# Side-chain swaps in a minibinder against a CesT family protein

The starting design was a 70-residue minibinder that laid its second and third helices against the strands and loops of a Tir chaperone protein (CesT) family protein from Desulfovibrionales. Nothing was assayed: all structures and effects on binding were computed.

Target sequence: MDIMHNAQAIMDYINTAISGDGLKLDENGVASLTIEEDIVCLFCVLEAEKMLVATLYLGRINQSDSNLLYEMMCGNYMGAYTAGGTLGIDSEEGLVALHQHFPLPVDEPAWIEEPLSALIGAARYWRDKLSASVSGVGETAHVSAAEAMLRV

Starting design: GLTFSETLQLMAAEFREAVANGADLEEIFVLSFKMDFFMNQAIRAGEASAEDQEEFRQTKRELWALYDAS

Predicted structure:
């Protein structure tokens, strides 16, 4: 099975399922789309490793926000809040992304829909958390520690 | 082919051109992702010296500062 052709078949399914048109792997095996006008999703084919990697960019944070970083680490624990993916932050710009690996080849491209949908749901959850933290406005300052924990 | 630094500078030029042309955040994320992917693959292959990694970090900071200022 040609890994690149298999990956493009997955892109074709995503085009159909998410009303995308023109999601196409470039010469480097990268394709991108914006999901529901707000979440940038990148697909990258690791041909030698036979993997498709989805990367959903969630935003940028102040890297000194230790409460948010702690929440992200807790969210990664056991994969419970990441739909089995991994939250990460880059070392330079505070870029936050949710990553998931899918082994290739896939017999049925439609199989990507369920795990990708779950990943997008997790990405929305974390993007909303990042947005509230960036705005960081009096709401957080007015909530007691007990109330903040109950809201998680 | 190209050295690490030569490849990095081609990617940087593309990023700068995108900023100059008013690229939105989606386009900037795609360009940033390609740089990160290049760096990660170079590290995994043992082809990114400590000097290369420092050049990458400095270049990425400069590019994002340029975007942020636009």
């Amino acid at each position: 099975m040609d890994i690149m052709h298999n990956a493009q078949a997955i892109m074709d399914y995503i085009n159909t399922a998410i009303s995308g048109d023109g999601l196409k792997l470039d010469e480097n095996g990268v394709a991108s789309l914006t999901i529901e006008e707000d979440i940038v999703c990148l697909f990258c084919v690791l041909e030698a490793e036979k993997m498709l990697v989805a990367t959903l960019y969630l935003g940028r944070i102040n890297q000194s926000d230790s409460n948010l970083l702690y929440e992200m680490m807790c969210g990664n624990y056991m994969g419970a809040y990441t739909a089995g993916g991994t939250l990460g932050i880059d070392s330079e710009e505070g870029l936050v992304a949710l990553h998931q690996h899918f082994p290739l080849p896939v017999d049925e491209p439609a199989w990507i829909e369920e795990p990708l949908s779950a990943l997008i749901g997790a990405a929305r959850y974390w993007r909303d958390k990042l947005s509230a933290s960036v705005s960081g406005v009096g709401e957080t300052a007015h909530v007691s520690a007990a109330e903040a924990m109950l809201r998680v | 082919g190209l050295t690490f630094s030569e490849t990095l500078q081609l990617m940087a030029a593309e990023f700068r051109e995108a900023v100059a042309n008013g690229a939105d955040l989606e386009e900037i994320f795609v360009l940033s992702f390609k740089m990160d992917f290049f760096m990660n693959q170079a590290i995994r292959a043992g082809e990114a010296s400590a000097e290369d990694q420092e050049e990458f970090r400095q270049t990425k900071r400069e590019l994002w500062a340029l975007y942020d200022a636009s």

On binder helix 2, Phe29, Val30, Phe33 and Phe37 covered a largely nonpolar surface that included target Val40, Leu42, Cys44, Leu46 and Tyr57. Helix 3 faced a more charged region around target Arg60, Asp90, Glu92 and Glu93. Each mutant was compared with the baseline, the best design up to that point.

## The strand surface and its charged rim

The swap p.Lys60Glu reversed the charge of a helix 3 lysine that formed a salt bridge with target Asp90. All told, the mutant was predicted to bind no differently. Glu60 found no lasting partner, suggesting that the bridge contributed little.

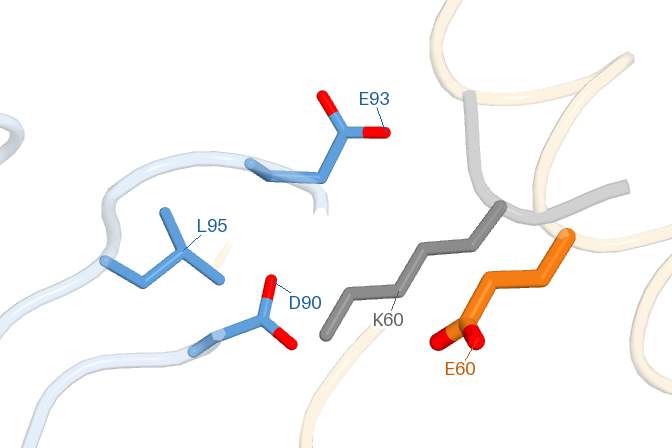
The p.Lys60Glu site, with the old side chain gray, the new one orange, and target Asp90, Glu93 and Leu95 blue. Only one of the repeated predictions is pictured each time, with dashes for its possible hydrogen bonds; the text goes by what most predictions agree on, which may be fewer bonds.

On helix 2, p.Glu26Gln neutralized a glutamate resting against target Val40. Binding held steady, per the model. Gln26 kept that contact and also reached target Tyr57, so the negative charge appeared dispensable.

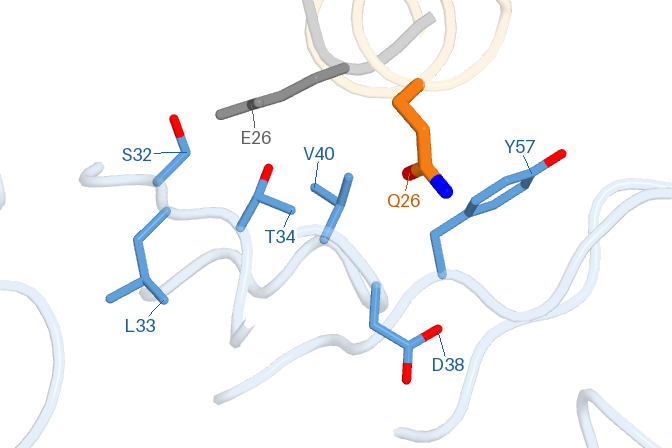
The p.Glu26Gln swap near target Ser32, Thr34, Val40 and Tyr57.

At the same position, p.Glu26Phe replaced the glutamate beside target Val40 with an aromatic ring. The model flagged it as probably indistinguishable from the baseline. Phe26 lay against target Asp38 and Val40, where extra nonpolar bulk apparently offered no net benefit.

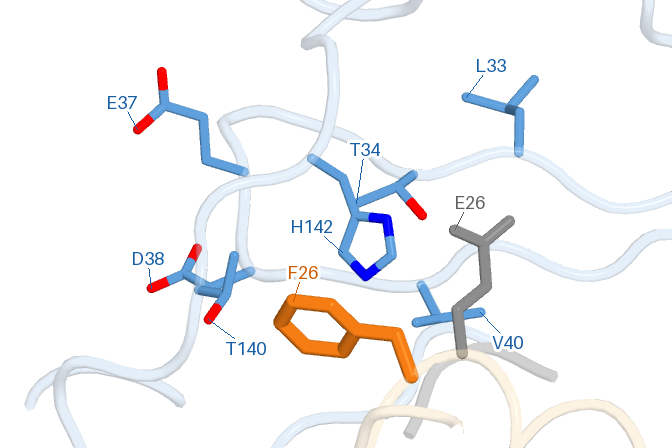
The p.Glu26Phe swap with target Thr34, Glu37, Asp38 and Val40.

The swap p.Phe33Leu shrank a helix 2 residue that touched target Leu42, Cys44 and Thr55. Overall, predicted binding was about the same. Leu33 lost Cys44 but retained Leu42 and Thr55, and this smaller hydrophobic footprint seemed sufficient.

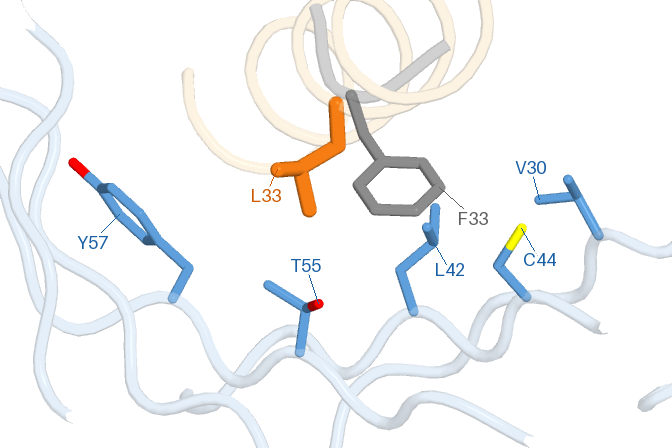
The p.Phe33Leu swap with target Leu42, Cys44, Thr55 and Tyr57.

Farther along helix 2, p.Arg44Asn put a short amide in place of an arginine paired with target Glu49. Modelled binding stayed level. Asn44 made no persistent contact, which suggested that this peripheral salt bridge was worth little, as is common for ion pairs exposed to water.

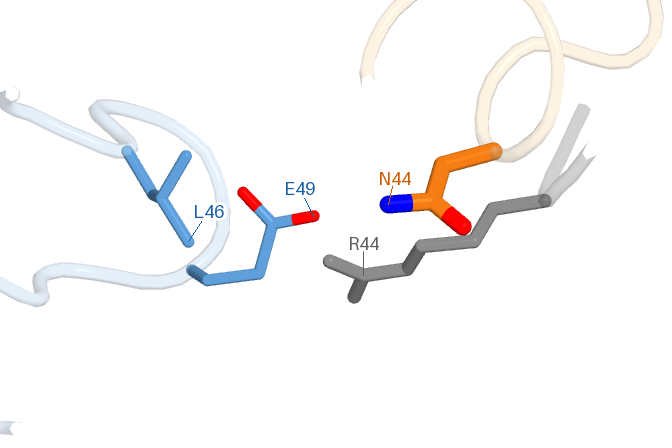
The p.Arg44Asn swap with target Leu46 and Glu49.

The swap p.Phe29Leu removed a helix 2 ring that sat against target Val40, Tyr57 and Leu95. The model marked this mutant as probably tighter, and it became the baseline. Leu29 kept Val40 and Tyr57 but gave up Leu95. Binder Glu26 gained a hydrogen bond to target Ser32 and contact with target Leu33, while binder Phe33 left target Cys44. The smaller side chain may have let this part of the helix settle closer to the strands.

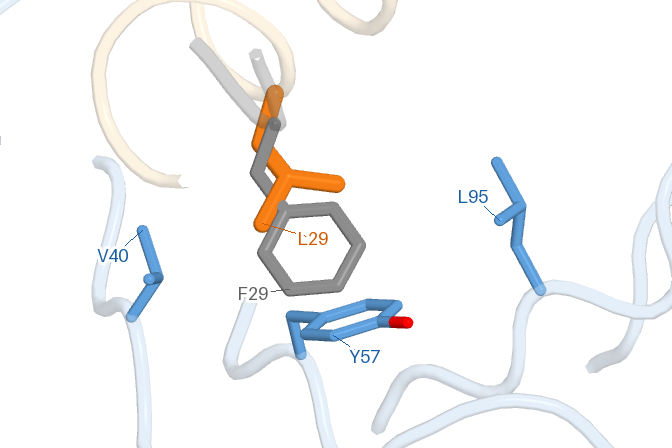
The p.Phe29Leu swap among target Val40, Tyr57 and Leu95.

## Helix 3 and the acidic loop

With Leu29 carried forward, p.Glu55Arg reversed the charge of a helix 3 residue that had no stable target contact. All told, computed binding was no different. Arg55 likewise found no partner, presumably lying too far from the target to matter.

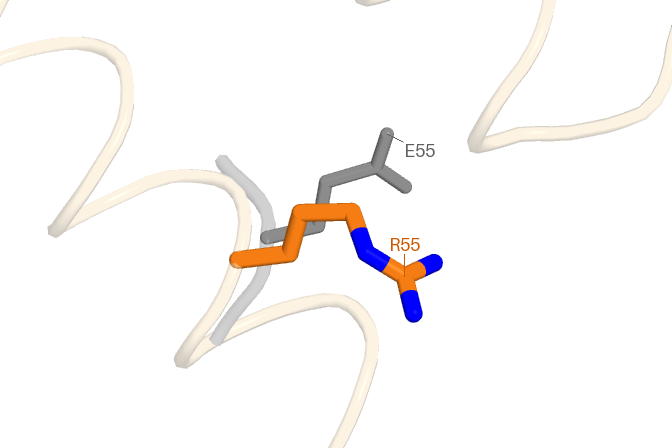
The p.Glu55Arg swap, with no target residue near enough to draw.

The swap p.Lys60Tyr exchanged the lysine paired with target Asp90 for an aromatic residue. Binding held level in the model. Tyr60 leaned against target Glu92, Glu93 and Leu95 instead. Since glutamate had also been tolerated, neither the salt bridge nor this packing seemed decisive.

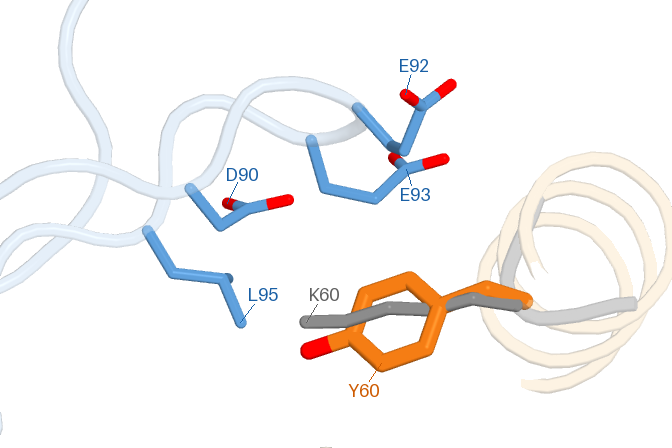
The p.Lys60Tyr swap with target Asp90, Glu92, Glu93 and Leu95.

Near the end of helix 3, p.Asp68Lys replaced an aspartate that bridged to target Arg60 but lay close to the like-charged target Glu93. The prediction was for tighter binding, and the swap joined the baseline. Lys68 inverted the arrangement, pairing with Glu93 while sitting near Arg60. On helix 2, Glu26 gained a hydrogen bond to the backbone of target Thr34, and Lys34 one to target Asn28. Binder Phe33 traded target Thr55 and Tyr57 for Cys44, and binder Phe37 lost target Leu42. A positive charge probably suited the acidic loop better, although the distant adjustments may have contributed.

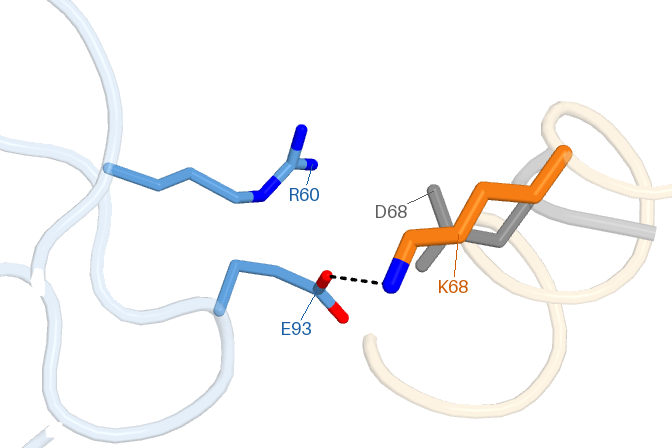
The p.Asp68Lys swap with target Arg60 and Glu93.

On the baseline carrying Leu29 and Lys68, p.Trp64Arg replaced a tryptophan lying across target Glu93 and Leu95. The mutant was predicted to bind far more weakly. The model could not place the binder reliably, so no new contacts could be assigned. The broad indole ring may have supplied packing that a flexible, charged side chain could not, even beside an acidic loop.

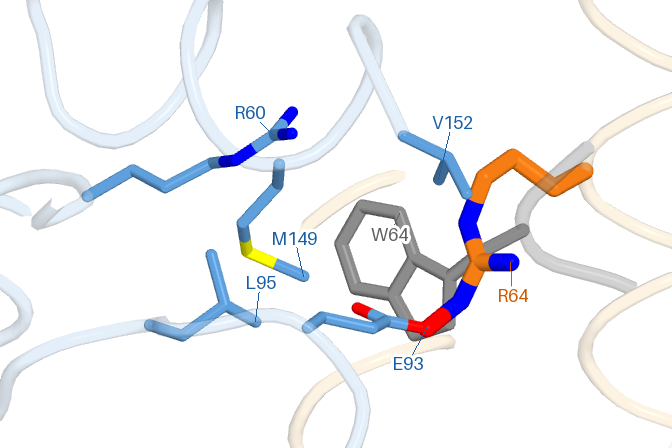
The p.Trp64Arg swap with target Arg60, Glu93, Leu95 and Met149.

The swap p.Lys68Glu put an acid where lysine had paired with target Glu93 near target Arg60. Binding dropped, per the model, and Lys68 stayed. Glu68 bridged to Arg60 and faced the like charge of Glu93, while binder Glu26 lost its bond to the backbone of target Thr34. Both acids thus ranked below lysine, pointing to charge more than length.

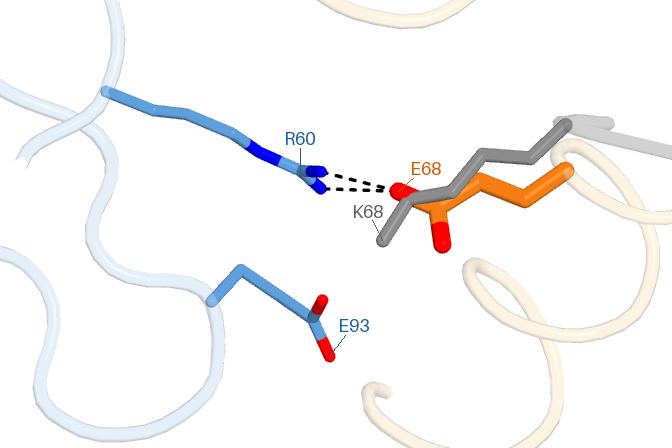
The p.Lys68Glu swap beside target Arg60 and Glu93.

The swap p.Arg61Lys kept the positive charge of a helix 3 arginine that formed a salt bridge with target Glu92. The model flagged it as probably much looser than the baseline. Lys61 only grazed Glu92, and binder Glu26 lost its hold on target Ser32 and Leu33, although binder Phe33 and Phe37 regained some strand contacts. These changes did not clearly explain so large a drop.

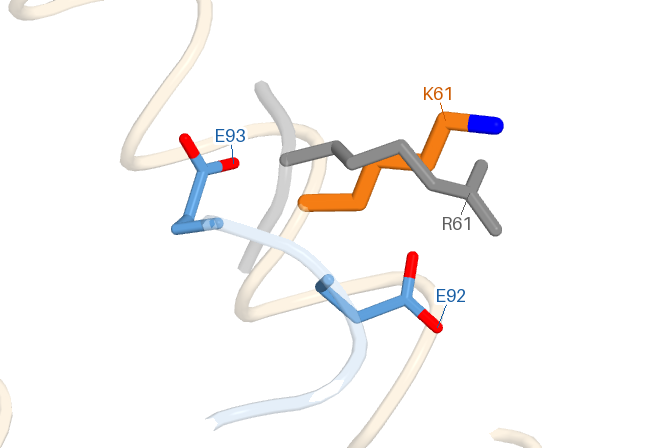
The p.Arg61Lys swap with target Glu92 and Glu93.

## Helix 2 along the strands

The swap p.Lys34Thr shortened a lysine that paired with target Asp26, hydrogen-bonded to Asn28 and lay against Val30. All told, the mutant was expected to bind more weakly. Thr34 merely brushed target Val30 and Leu42, the binder shifted, and its Glu26 lost contacts along target Ser32 to Thr34. Threonine probably lacked the reach and charge to engage the loop bearing Asp26.

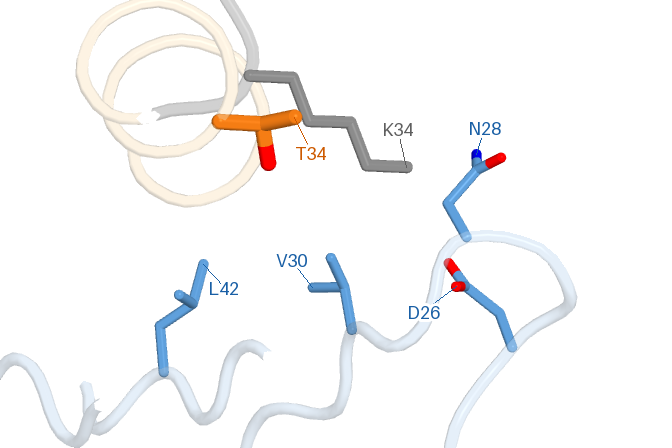
The p.Lys34Thr swap with target Asp26, Asn28, Val30 and Leu42.

One turn along, p.Phe37Leu replaced a ring resting on target Leu46. Binding rose, per the model, and this mutant became the baseline. Leu37 made only glancing contact with target Cys44 and Leu46, so added packing did not explain the gain. The ring may simply have been bulkier than this site favored.

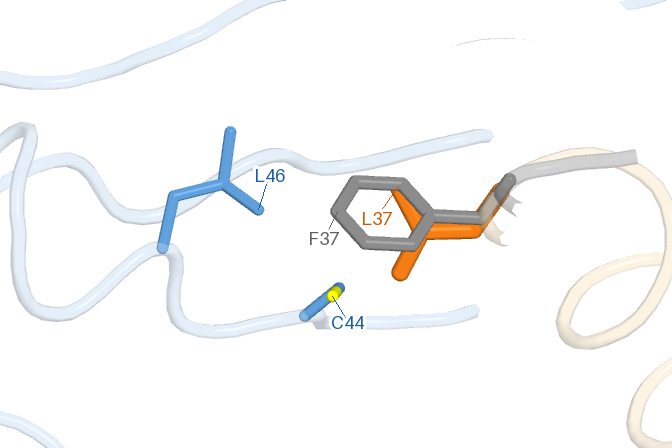
The p.Phe37Leu swap with target Cys44 and Leu46.

With Leu37 retained, p.Glu26Arg reversed the charge of a glutamate that now hydrogen-bonded to target Ser32 and Thr34 and touched Leu33 and Val40. The model rated it probably indistinguishable from the baseline. Arg26 kept similar packing and bonded to the backbone of Ser32, while binder Leu37 settled against target Leu46. This uncharged patch seemed able to accommodate either sign of charge.

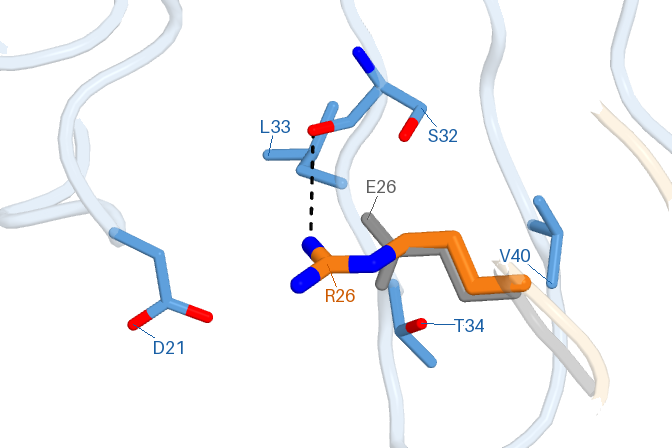
The p.Glu26Arg swap with target Ser32, Leu33, Thr34 and Val40.

## The middle of helix 3

The swap p.Glu55Arg was made again, now alongside Leu37 and Lys68, where the glutamate still had no regular target partner. On balance, predicted binding was unchanged. Arg55 also stayed clear of the target, consistent with a position outside the interface.

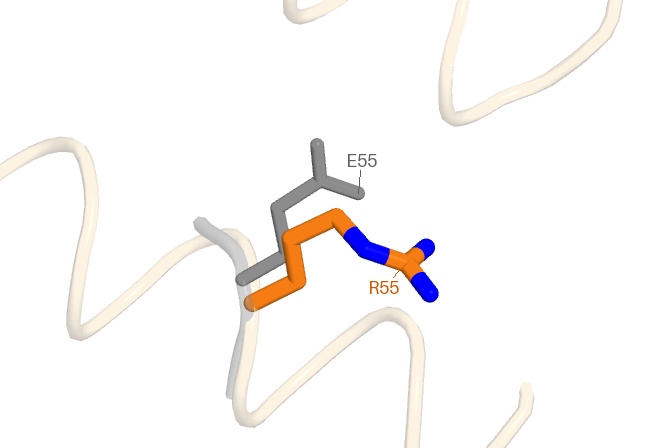
The p.Glu55Arg swap, with no target residue within drawing distance.

The swap p.Arg61His put a shorter, mostly neutral ring in place of the arginine paired with target Glu92. Modelled binding held steady, and Arg61 was kept. His61 lost the bridge and only skimmed target Glu93. Loss of that bridge alone was therefore unlikely to explain the lysine result, although the two swaps were made on different baselines.

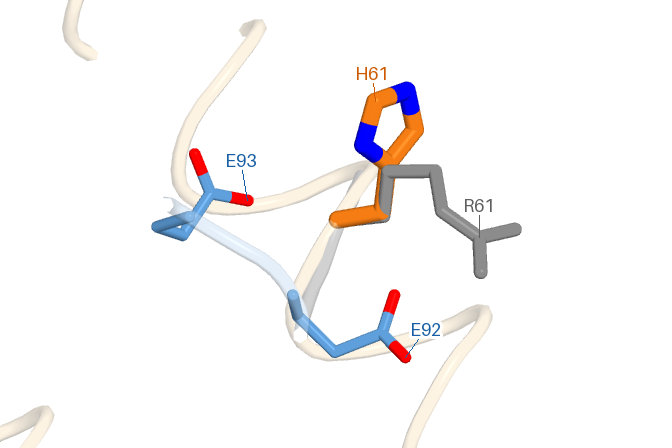
The p.Arg61His swap with target Glu92 and Glu93.

## The interface as a whole

The best design combined p.Phe29Leu, p.Phe37Leu and p.Asp68Lys. It ranked far above the start in predicted binding, and its interface was modelled with confidence.

Final design: GLTFSETLQLMAAEFREAVANGADLEEILVLSFKMDLFMNQAIRAGEASAEDQEEFRQTKRELWALYKAS

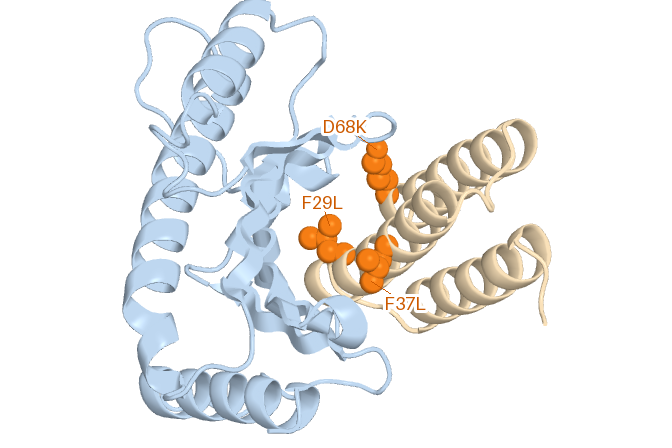
The final complex, with the target pale blue, the binder pale orange and side chains that differ from the start as orange spheres.

Against the target's strands, the predictions favored a hydrophobic helix 2 face of moderate bulk. Leucine was preferred to phenylalanine at binder positions 29 and 37, while either served at 33. Binder Leu25, Leu29 and Tyr67 also met the target helix bearing Met149 and Leu150, although positions 25 and 67 were never varied.

Around that face, the predictions favored tryptophan at binder position 64 against target Glu93 and Leu95, and lysines at 34 and 68 reaching target Asp26 and Glu93. Binder positions 26, 44, 55 and 60 tolerated every swap tried, so a salt bridge was not in itself a sign of importance. Position 61 accepted arginine or histidine. The choices to avoid, per the model, were an acid at 68, threonine at 34 and, above all, arginine at 64 or lysine at 61.